The target is a SWIM-type domain-containing protein from the fungal family Physalacriaceae. Its site is mostly helical, with an adjoining loop, and mixes hydrophobic side chains with polar and charged ones.

Target sequence: MPLSILQLADAIIDSVEPTGVTDDALHRLQAVFPDSLILAALDIIDRENVIKYETISGHVHYEVAGSTGTHTVNIGLSLGPASSFCSCPAYIYSVLLYKTHLMCKHVLAVRLAERIRVCNRRAMGQEELAVTLQHRYTNVS

The binder is an antibody Fv with this starting sequence: VH: QVQLVQSGAEVKKPGSSVKVSCKASGYGFDFAAYSWVRQAPGQGLEWIGGIRLYSGRINYNAKFQGRVTITVDKSTTTAYMELSSLRSEDTAVYFCARGGVFRIAGVLSVWGQGTTVTVSS VL: DIQMTQSPSSLSASVGDRVTITCKASQSISSFLAWYQQKPGKAPKFLIYAASTRASGVPDRFSGSGSGTDFTLTISSLQPEDFATYFCQQYYSSSLTFGQGTKLEIK

Structure prediction before any mutation:
Amino acid sequence: MPLSILQLADAIIDSVEPTGVTDDALHRLQAVFPDSLILAALDIIDRENVIKYETISGHVHYEVAGSTGTHTVNIGLSLGPASSFCSCPAYIYSVLLYKTHLMCKHVLAVRLAERIRVCNRRAMGQEELAVTLQHRYTNVS
Amino acid sequence: QVQLVQSGAEVKKPGSSVKVSCKASGYGFDFAAYSWVRQAPGQGLEWIGGIRLYSGRINYNAKFQGRVTITVDKSTTTAYMELSSLRSEDTAVYFCARGGVFRIAGVLSVWGQGTTVTVSS
Amino acid sequence: DIQMTQSPSSLSASVGDRVTITCKASQSISSFLAWYQQKPGKAPKFLIYAASTRASGVPDRFSGSGSGTDFTLTISSLQPEDFATYFCQQYYSSSLTFGQGTKLEIK
């Protein structure tokens, strides 16, 4: 995917106001994302399945709960245009390998949920973070 | 631009049912929320219920629970509201309205023209 | 349900007047309040959401304020086309409720 399209997608997501996803915002999202992806992301958010974990030090990661398991999502730092990560198969195959998608539904859901401030927030201690990371690496298939 | 066009006026007898349609045109039918609101002659606005299409969740005003059914036909982009066991106090203009997503699902930005339902013996 | 109480129920004013309509919620609704204008025989027209954010195309003379339980709609310089009934509405809960309406008559 061209860098200009990814930059446009990021700008469109970042233009969503905290007051809500308006008809105008949806119309702009349709310019860069398939309808099925937008709907899937909206459904994840509506089910309150975007969970934001914050450590005492201020580090943040996200978990997106689904019917078949939980996926870990990281967003928003900073070594190039691809600053997001998700542990799901669609991210690995469709975003990274085959490059047929700008992002997976989990990343889009996290990004939109942050814009409109509807994440379920949870605190995480250092021990809980270590256990969570261990589960992520042992359960990825 | 989004437009909502409703079915025509209805005259009904007490105890019967009415089903009002709301045809949406424009973009984003599946993304939005749709509400039904009624207004009795000379009275204010009363929310009946709504559906959030992006999740399929339906909410009803408890006053109408058990008498109202909201359905959607995505292939025709049409929402329906059916009210059963009609009484004379159900005489009103029935509006459909489009809401936004999530927090603003209840912000009714586009309204249909209204459908007059008259319940008389 | 969250009850919404408007005041006054009606008022008369002249073109050019500043008018204020109030809306009180029975519990805190944060800023999740919308305002609508309805002219006789017509559907309501969306004016304001989030207590103070105007809908596209709504003239600057319409402004909203408030949070928590107390909200106001102000028309800073009343125009002849502003004759209508005005409704507040909370969307804090999934069960939407409206105020009873304020009828604005122009002298």

Numbering runs sequentially along each chain and follows no antibody scheme. Nothing here is measured in a laboratory: the structures are predicted, and every effect is judged from the computed interface. Each variant is made from the best design so far, the incumbent, and compared with it.

Light-chain Ala50Tyr, in CDR-L2, is predicted to be neutral. Neither the starting design nor this variant can be placed reliably on the target, so contacts offer no explanation. The start remains the incumbent.

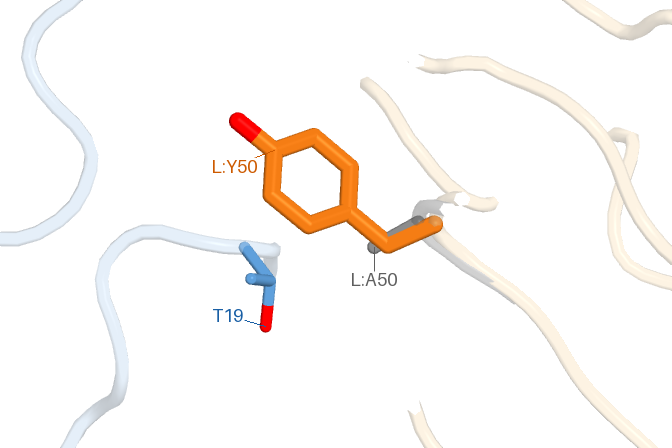
Light-chain Ala50Tyr beside target Thr19, with the old side chain in gray, the new one in orange and the target in blue. Each close-up shows one of several predicted models, with close polar atoms joined by dashes; only those that persist from model to model count as bonds in the text.

Heavy-chain Gly28Ala, in CDR-H1, leaves the ranking about where it was. Alanine restricts a backbone more than glycine does, but the binding geometry remains uncertain, and the replacement is dropped.

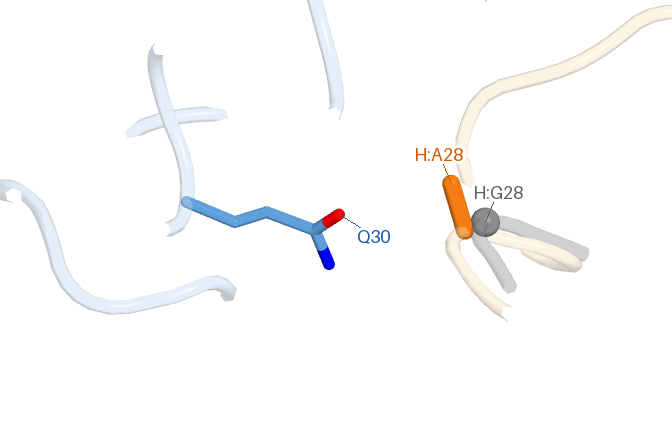
Heavy-chain Gly28Ala with target Gln30.

With heavy-chain Val101Ile and Ile104Asn together in CDR-H3, predicted affinity rises sharply. The complex now has a well-defined arrangement. Heavy-chain Ile101 rests against target Val21, Leu26 and Leu42, while heavy-chain Asn104 hydrogen-bonds to the backbone of target Thr19. Isoleucine may fill that hydrophobic patch better than valine, and an amide suits an exposed backbone, but neither replacement can be credited alone. Both enter the new incumbent.

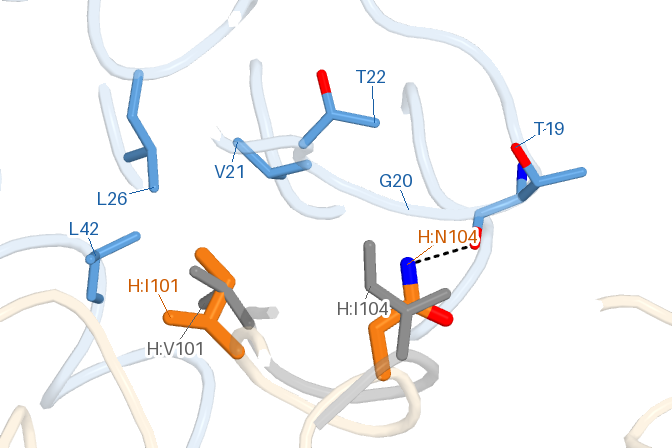
Heavy-chain Val101Ile and Ile104Asn with target Thr19, Gly20, Val21, Thr22, Leu26 and Leu42.

Heavy-chain Tyr54Lys in CDR-H2, combined with heavy-chain Arg98Lys in CDR-H3, ranks far lower. In the incumbent, the tyrosine lies against target Leu42 and Asp46, and the arginine forms a salt bridge with target Asp23. The variant has no dependable placement. Lysine offers neither a flat ring nor arginine's broad charged group, and either loss could matter.

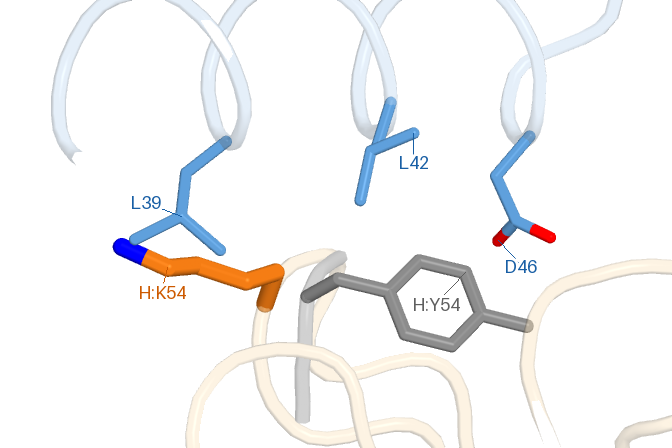
Heavy-chain Tyr54Lys, laid onto the earlier design's pose, with target Leu39, Leu42 and Asp46.

Heavy-chain Arg57Tyr, in CDR-H2, is predicted to be strongly deleterious. The arginine makes a salt bridge with target Asp46 and a hydrogen bond to its backbone. Uncharged tyrosine cannot supply that ion pair, which may be part of why the modelled complex becomes uncertain.

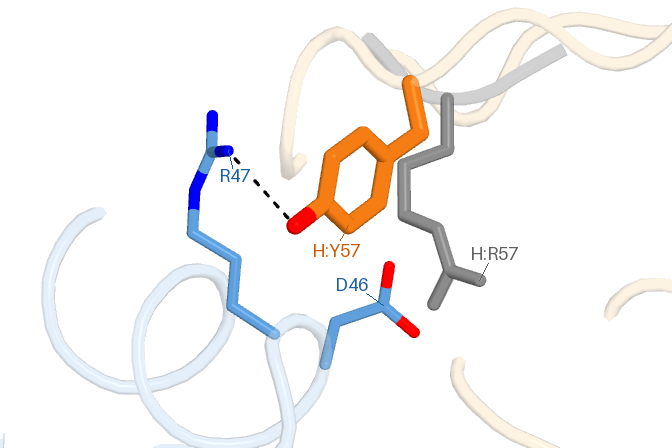
Heavy-chain Arg57Tyr with target Asp46 and Arg47.

Heavy-chain Tyr54Phe is predicted to be beneficial and is carried forward. Both rings lie against target Leu42 and Asp46, so the contacts alone do not explain the gain. One possibility is that the tyrosine hydroxyl gives up water at the interface without finding a good partner, a cost phenylalanine avoids.

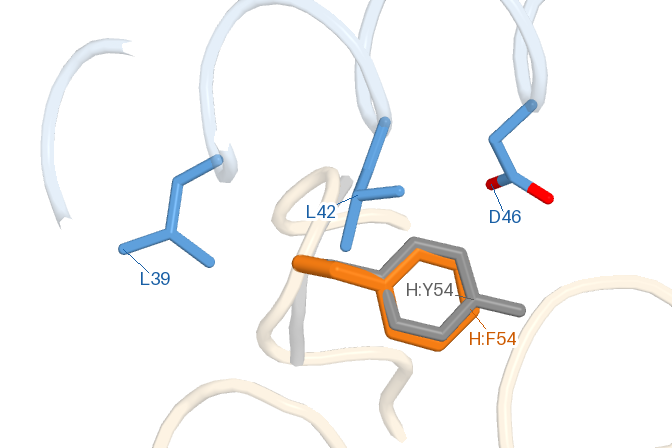
Heavy-chain Tyr54Phe beside target Leu39, Leu42 and Asp46.

With heavy-chain Arg57Met, predicted affinity falls. The incumbent's arginine holds target Asp46 by charge and by a backbone hydrogen bond, and also leans on target Arg47. Methionine only grazes these residues, and heavy-chain Tyr27 loses its hydrogen bond to the backbone of target His27. Since aromatic and flexible uncharged side chains both rank lower, this position probably depends on arginine's charged, hydrogen-bonding tip.

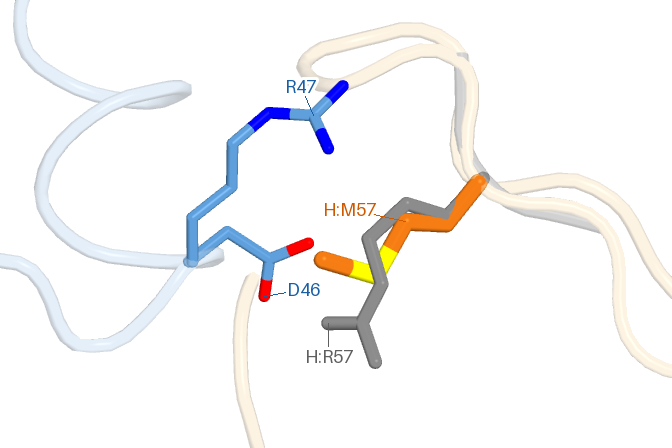
Heavy-chain Arg57Met with target Asp46 and Arg47.

Heavy-chain Arg98Glu ranks far below the incumbent. The arginine that pairs with target Asp23 becomes an acid, and the Fv no longer settles into a reliable position. Repulsion between the carboxylates is a plausible cause, although a charge reversal cannot separate new repulsion from lost attraction.

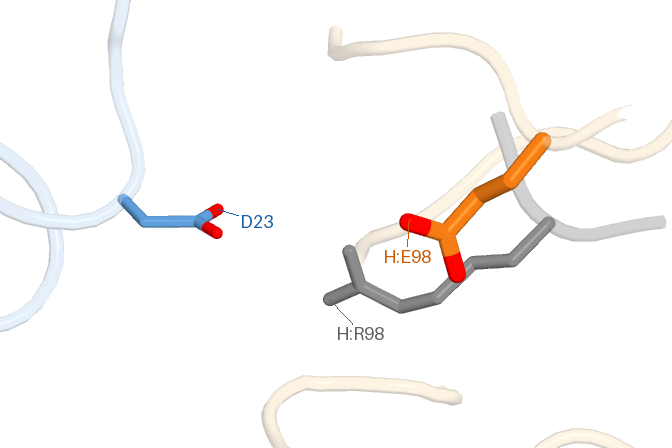
Heavy-chain Arg98Glu with target Asp23.

Heavy-chain Phe102Trp, in CDR-H3, makes predicted affinity fall steeply. Phenylalanine sits against target Leu42, Ile45, Asp46 and Ile116, whereas tryptophan keeps only Ile45 and Ile116. Heavy-chain Tyr27 also loses its contact with target Gln30 and its hydrogen bond to the target His27 backbone. The indole seems too bulky to seat properly here.

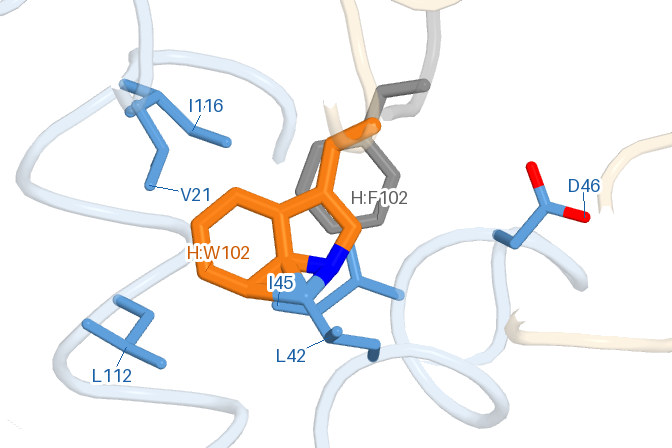
Heavy-chain Phe102Trp among target Val21, Leu42, Ile45, Asp46, Leu112 and Ile116.

Heavy-chain Phe102Leu ranks higher and becomes the incumbent. Leucine retains target Leu42, Ile45 and Asp46 while giving up Ile116. Heavy-chain Tyr27 loses its contact with target Asp23 and again its bond to the target His27 backbone, so that bond is unlikely to explain the tryptophan result by itself. The order of leucine, then phenylalanine, then tryptophan suggests that a compact fit matters more here than reach.

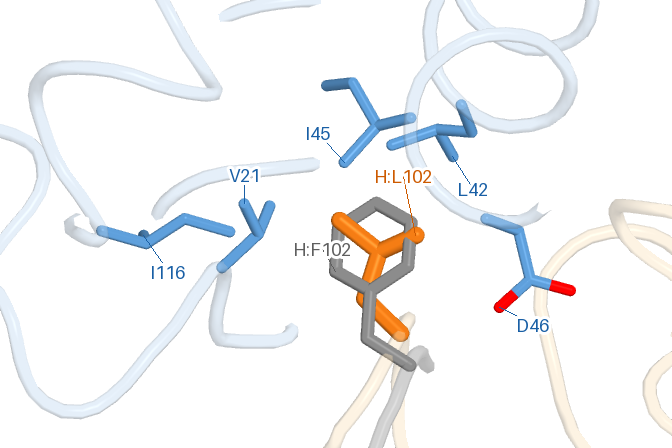
Heavy-chain Phe102Leu among target Val21, Leu42, Ile45, Asp46 and Ile116.

The pairing of heavy-chain Asp30Thr in CDR-H1 with heavy-chain Arg52Asn in CDR-H2 is predicted to be deleterious. Threonine meets target Leu39 more fully than aspartate does. Asparagine, however, keeps no lasting contact where arginine lies against target Asp46 and forms a salt bridge with it. Heavy-chain Ser55 also loses its contact with target Asp43 and its backbone hydrogen bond to target Arg47. The CDR-H2 losses probably outweigh any local gain, though the effects are not separated.

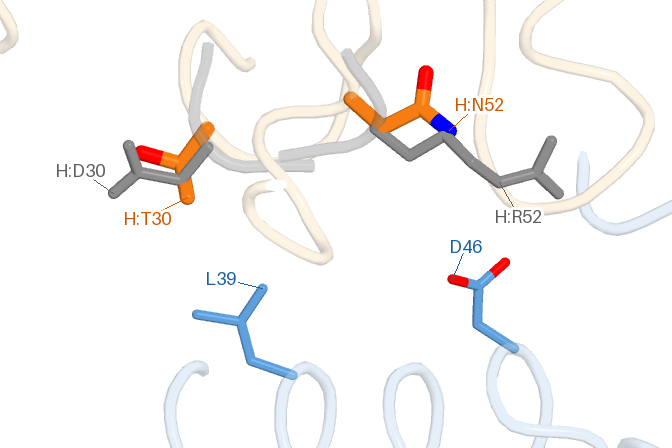
Heavy-chain Asp30Thr and Arg52Asn with target Leu39 and Asp46.

Heavy-chain Phe31Gly, in CDR-H1, brings a large fall in predicted affinity. The phenyl ring nestles among target Leu26, Asp35, Ile38, Leu39 and Leu42, and without it the complex is poorly defined. Glycine removes what appears to be a hydrophobic anchor and may also loosen the loop.

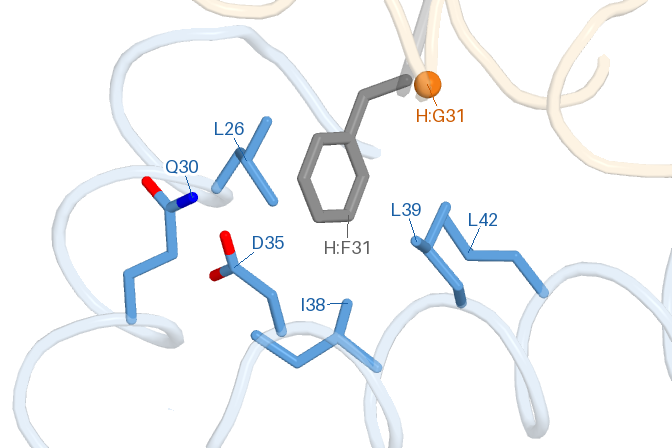
Heavy-chain Phe31Gly, laid onto the earlier design's pose, with target Leu26, Gln30, Asp35, Ile38, Leu39 and Leu42.

Heavy-chain Ser55Asn, in CDR-H2, ranks about level with the incumbent. Serine touches target Asp43 and Asp46, hydrogen-bonds to Asp46, and bonds through its own backbone to target Arg47. Asparagine hydrogen-bonds to both aspartates, but the backbone bond is lost and heavy-chain Arg57 comes close to the like-charged target Arg47. Gains and losses may cancel, and serine stays.

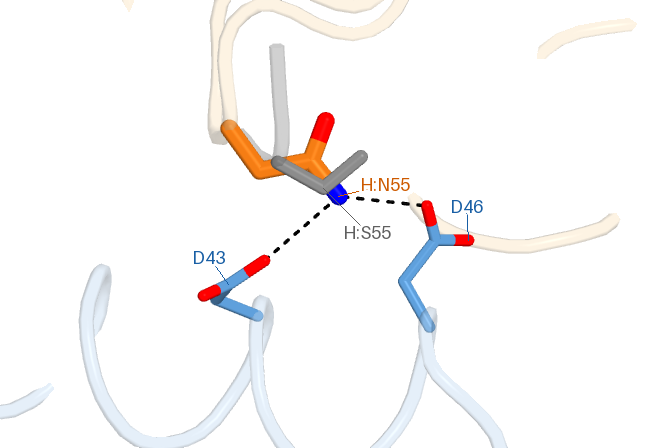
Heavy-chain Ser55Asn beside target Asp43 and Asp46.

Heavy-chain Ile101Phe, together with the light-chain framework replacement Tyr49His, ranks lower. Like isoleucine, phenylalanine touches target Val21 and Leu26, but it trades Leu42 for the more polar Thr22 and Asp23. Heavy-chain Tyr27 gains contact with target Asp23, while the light-chain histidine loses tyrosine's glancing contacts with target Thr19 and Thr22. A poorer hydrophobic match is plausible, but either replacement could be responsible.

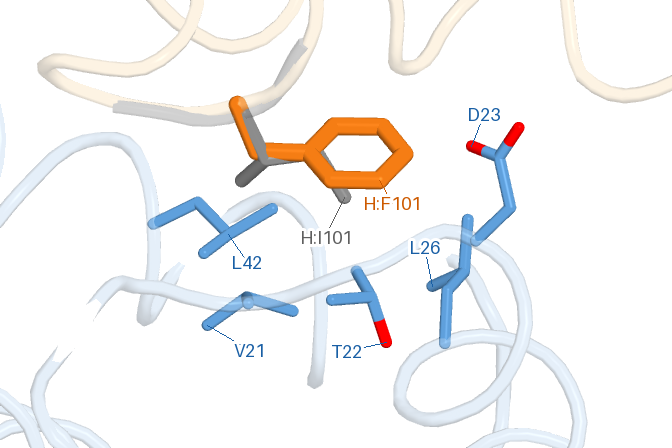
Heavy-chain Ile101Phe with target Val21, Thr22, Asp23, Leu26 and Leu42.

Heavy-chain Arg98Gln with heavy-chain Asn104Leu is predicted to be neutral and is not kept. Glutamine gives up the salt bridge to target Asp23. Leucine exchanges the hydrogen bond to target Thr19 for packing against Gly20 and Thr22, and heavy-chain Arg57 again approaches target Arg47. Either the new packing compensates, or the lost polar contacts matter little. This suggests that the earlier glutamate penalty owes much to its negative charge.

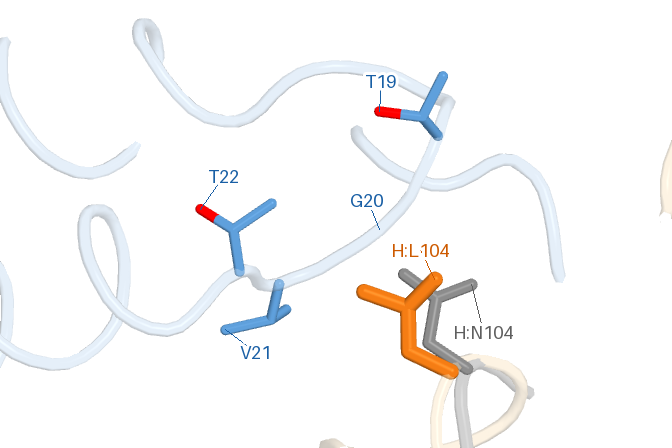
Heavy-chain Asn104Leu beside target Thr19, Gly20, Val21 and Thr22.

With heavy-chain Ala32Tyr, in CDR-H1, predicted affinity rises, and the variant becomes the incumbent. Alanine makes no consistent contact with the target. Tyrosine reaches target Asp23 and Leu26, lying against both and hydrogen-bonding to the aspartate. A ring with a polar tip appears well suited to this border between hydrophobic and acidic surface.

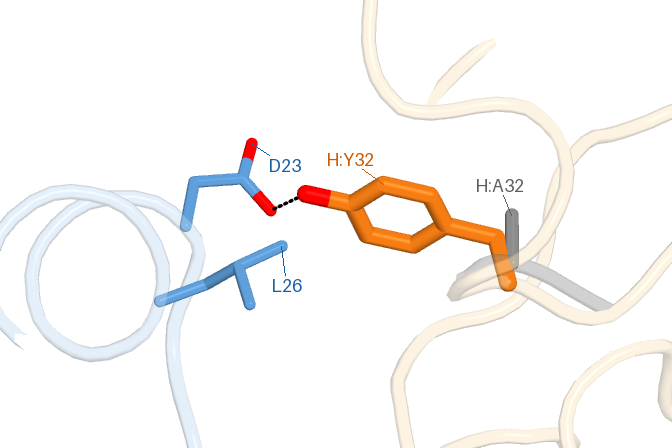
Heavy-chain Ala32Tyr with target Asp23 and Leu26.

Heavy-chain Asn104Pro leaves predicted affinity essentially unchanged. Asparagine's hydrogen bond to the target Thr19 backbone gives way to a faint touch. Elsewhere, heavy-chain Arg52 gains packing against target Asp46, and heavy-chain Arg57 against the like-charged target Arg47. The hydrogen bond seems dispensable, as the leucine variant also suggests, but asparagine is retained.

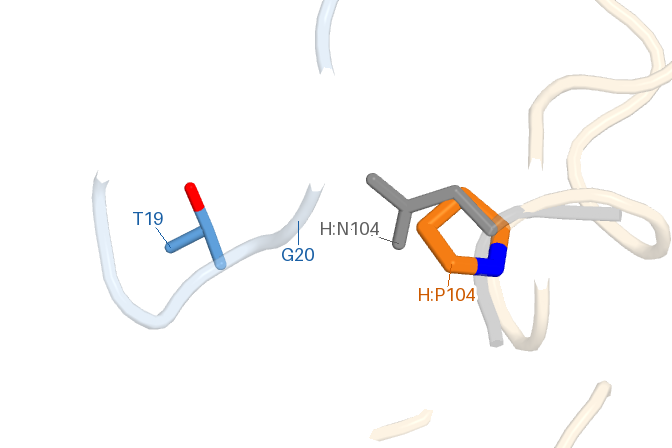
Heavy-chain Asn104Pro with target Thr19 and Gly20.

The best design overall carries heavy-chain Ala32Tyr, Tyr54Phe, Val101Ile, Phe102Leu and Ile104Asn, with the light chain unchanged. It ranks far higher than the start, and its interface is predicted with confidence.

Final sequence: VH: QVQLVQSGAEVKKPGSSVKVSCKASGYGFDFYAYSWVRQAPGQGLEWIGGIRLFSGRINYNAKFQGRVTITVDKSTTTAYMELSSLRSEDTAVYFCARGGILRNAGVLSVWGQGTTVTVSS VL: DIQMTQSPSSLSASVGDRVTITCKASQSISSFLAWYQQKPGKAPKFLIYAASTRASGVPDRFSGSGSGTDFTLTISSLQPEDFATYFCQQYYSSSLTFGQGTKLEIK

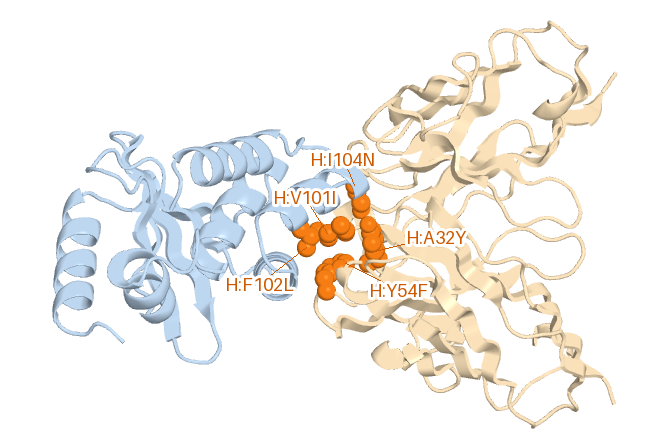
The whole final complex, with the target in pale blue, the binder in pale orange and the side chains that differ from the start as orange spheres.

The predictions favor a binder whose heavy chain covers the hydrophobic surface around target Leu26 and Leu42. Heavy-chain Phe31 and Phe54 supply aromatic rings, while heavy-chain Ile101 and Leu102 supply branched aliphatic side chains. The light chain adds only Ala50 against target Thr19.

Around that core, the predictions favor partners for the target's acids. Heavy-chain Arg52 and Arg57 pair with target Asp46, supported by a small hydrogen-bonding residue at heavy-chain position 55, where serine and asparagine rank alike. Heavy-chain Tyr32 and Arg98 engage target Asp23. Heavy-chain position 104 is more permissive, accepting asparagine, proline or, alongside heavy-chain Gln98, leucine.

On the heavy chain, the predictions argue against glycine at position 31, an uncharged residue at 57, an acid at 98 and tryptophan at 102. Heavy-chain Lys54, Asn52 and Phe101 also call for caution, although each ranks lower only in the company of another replacement.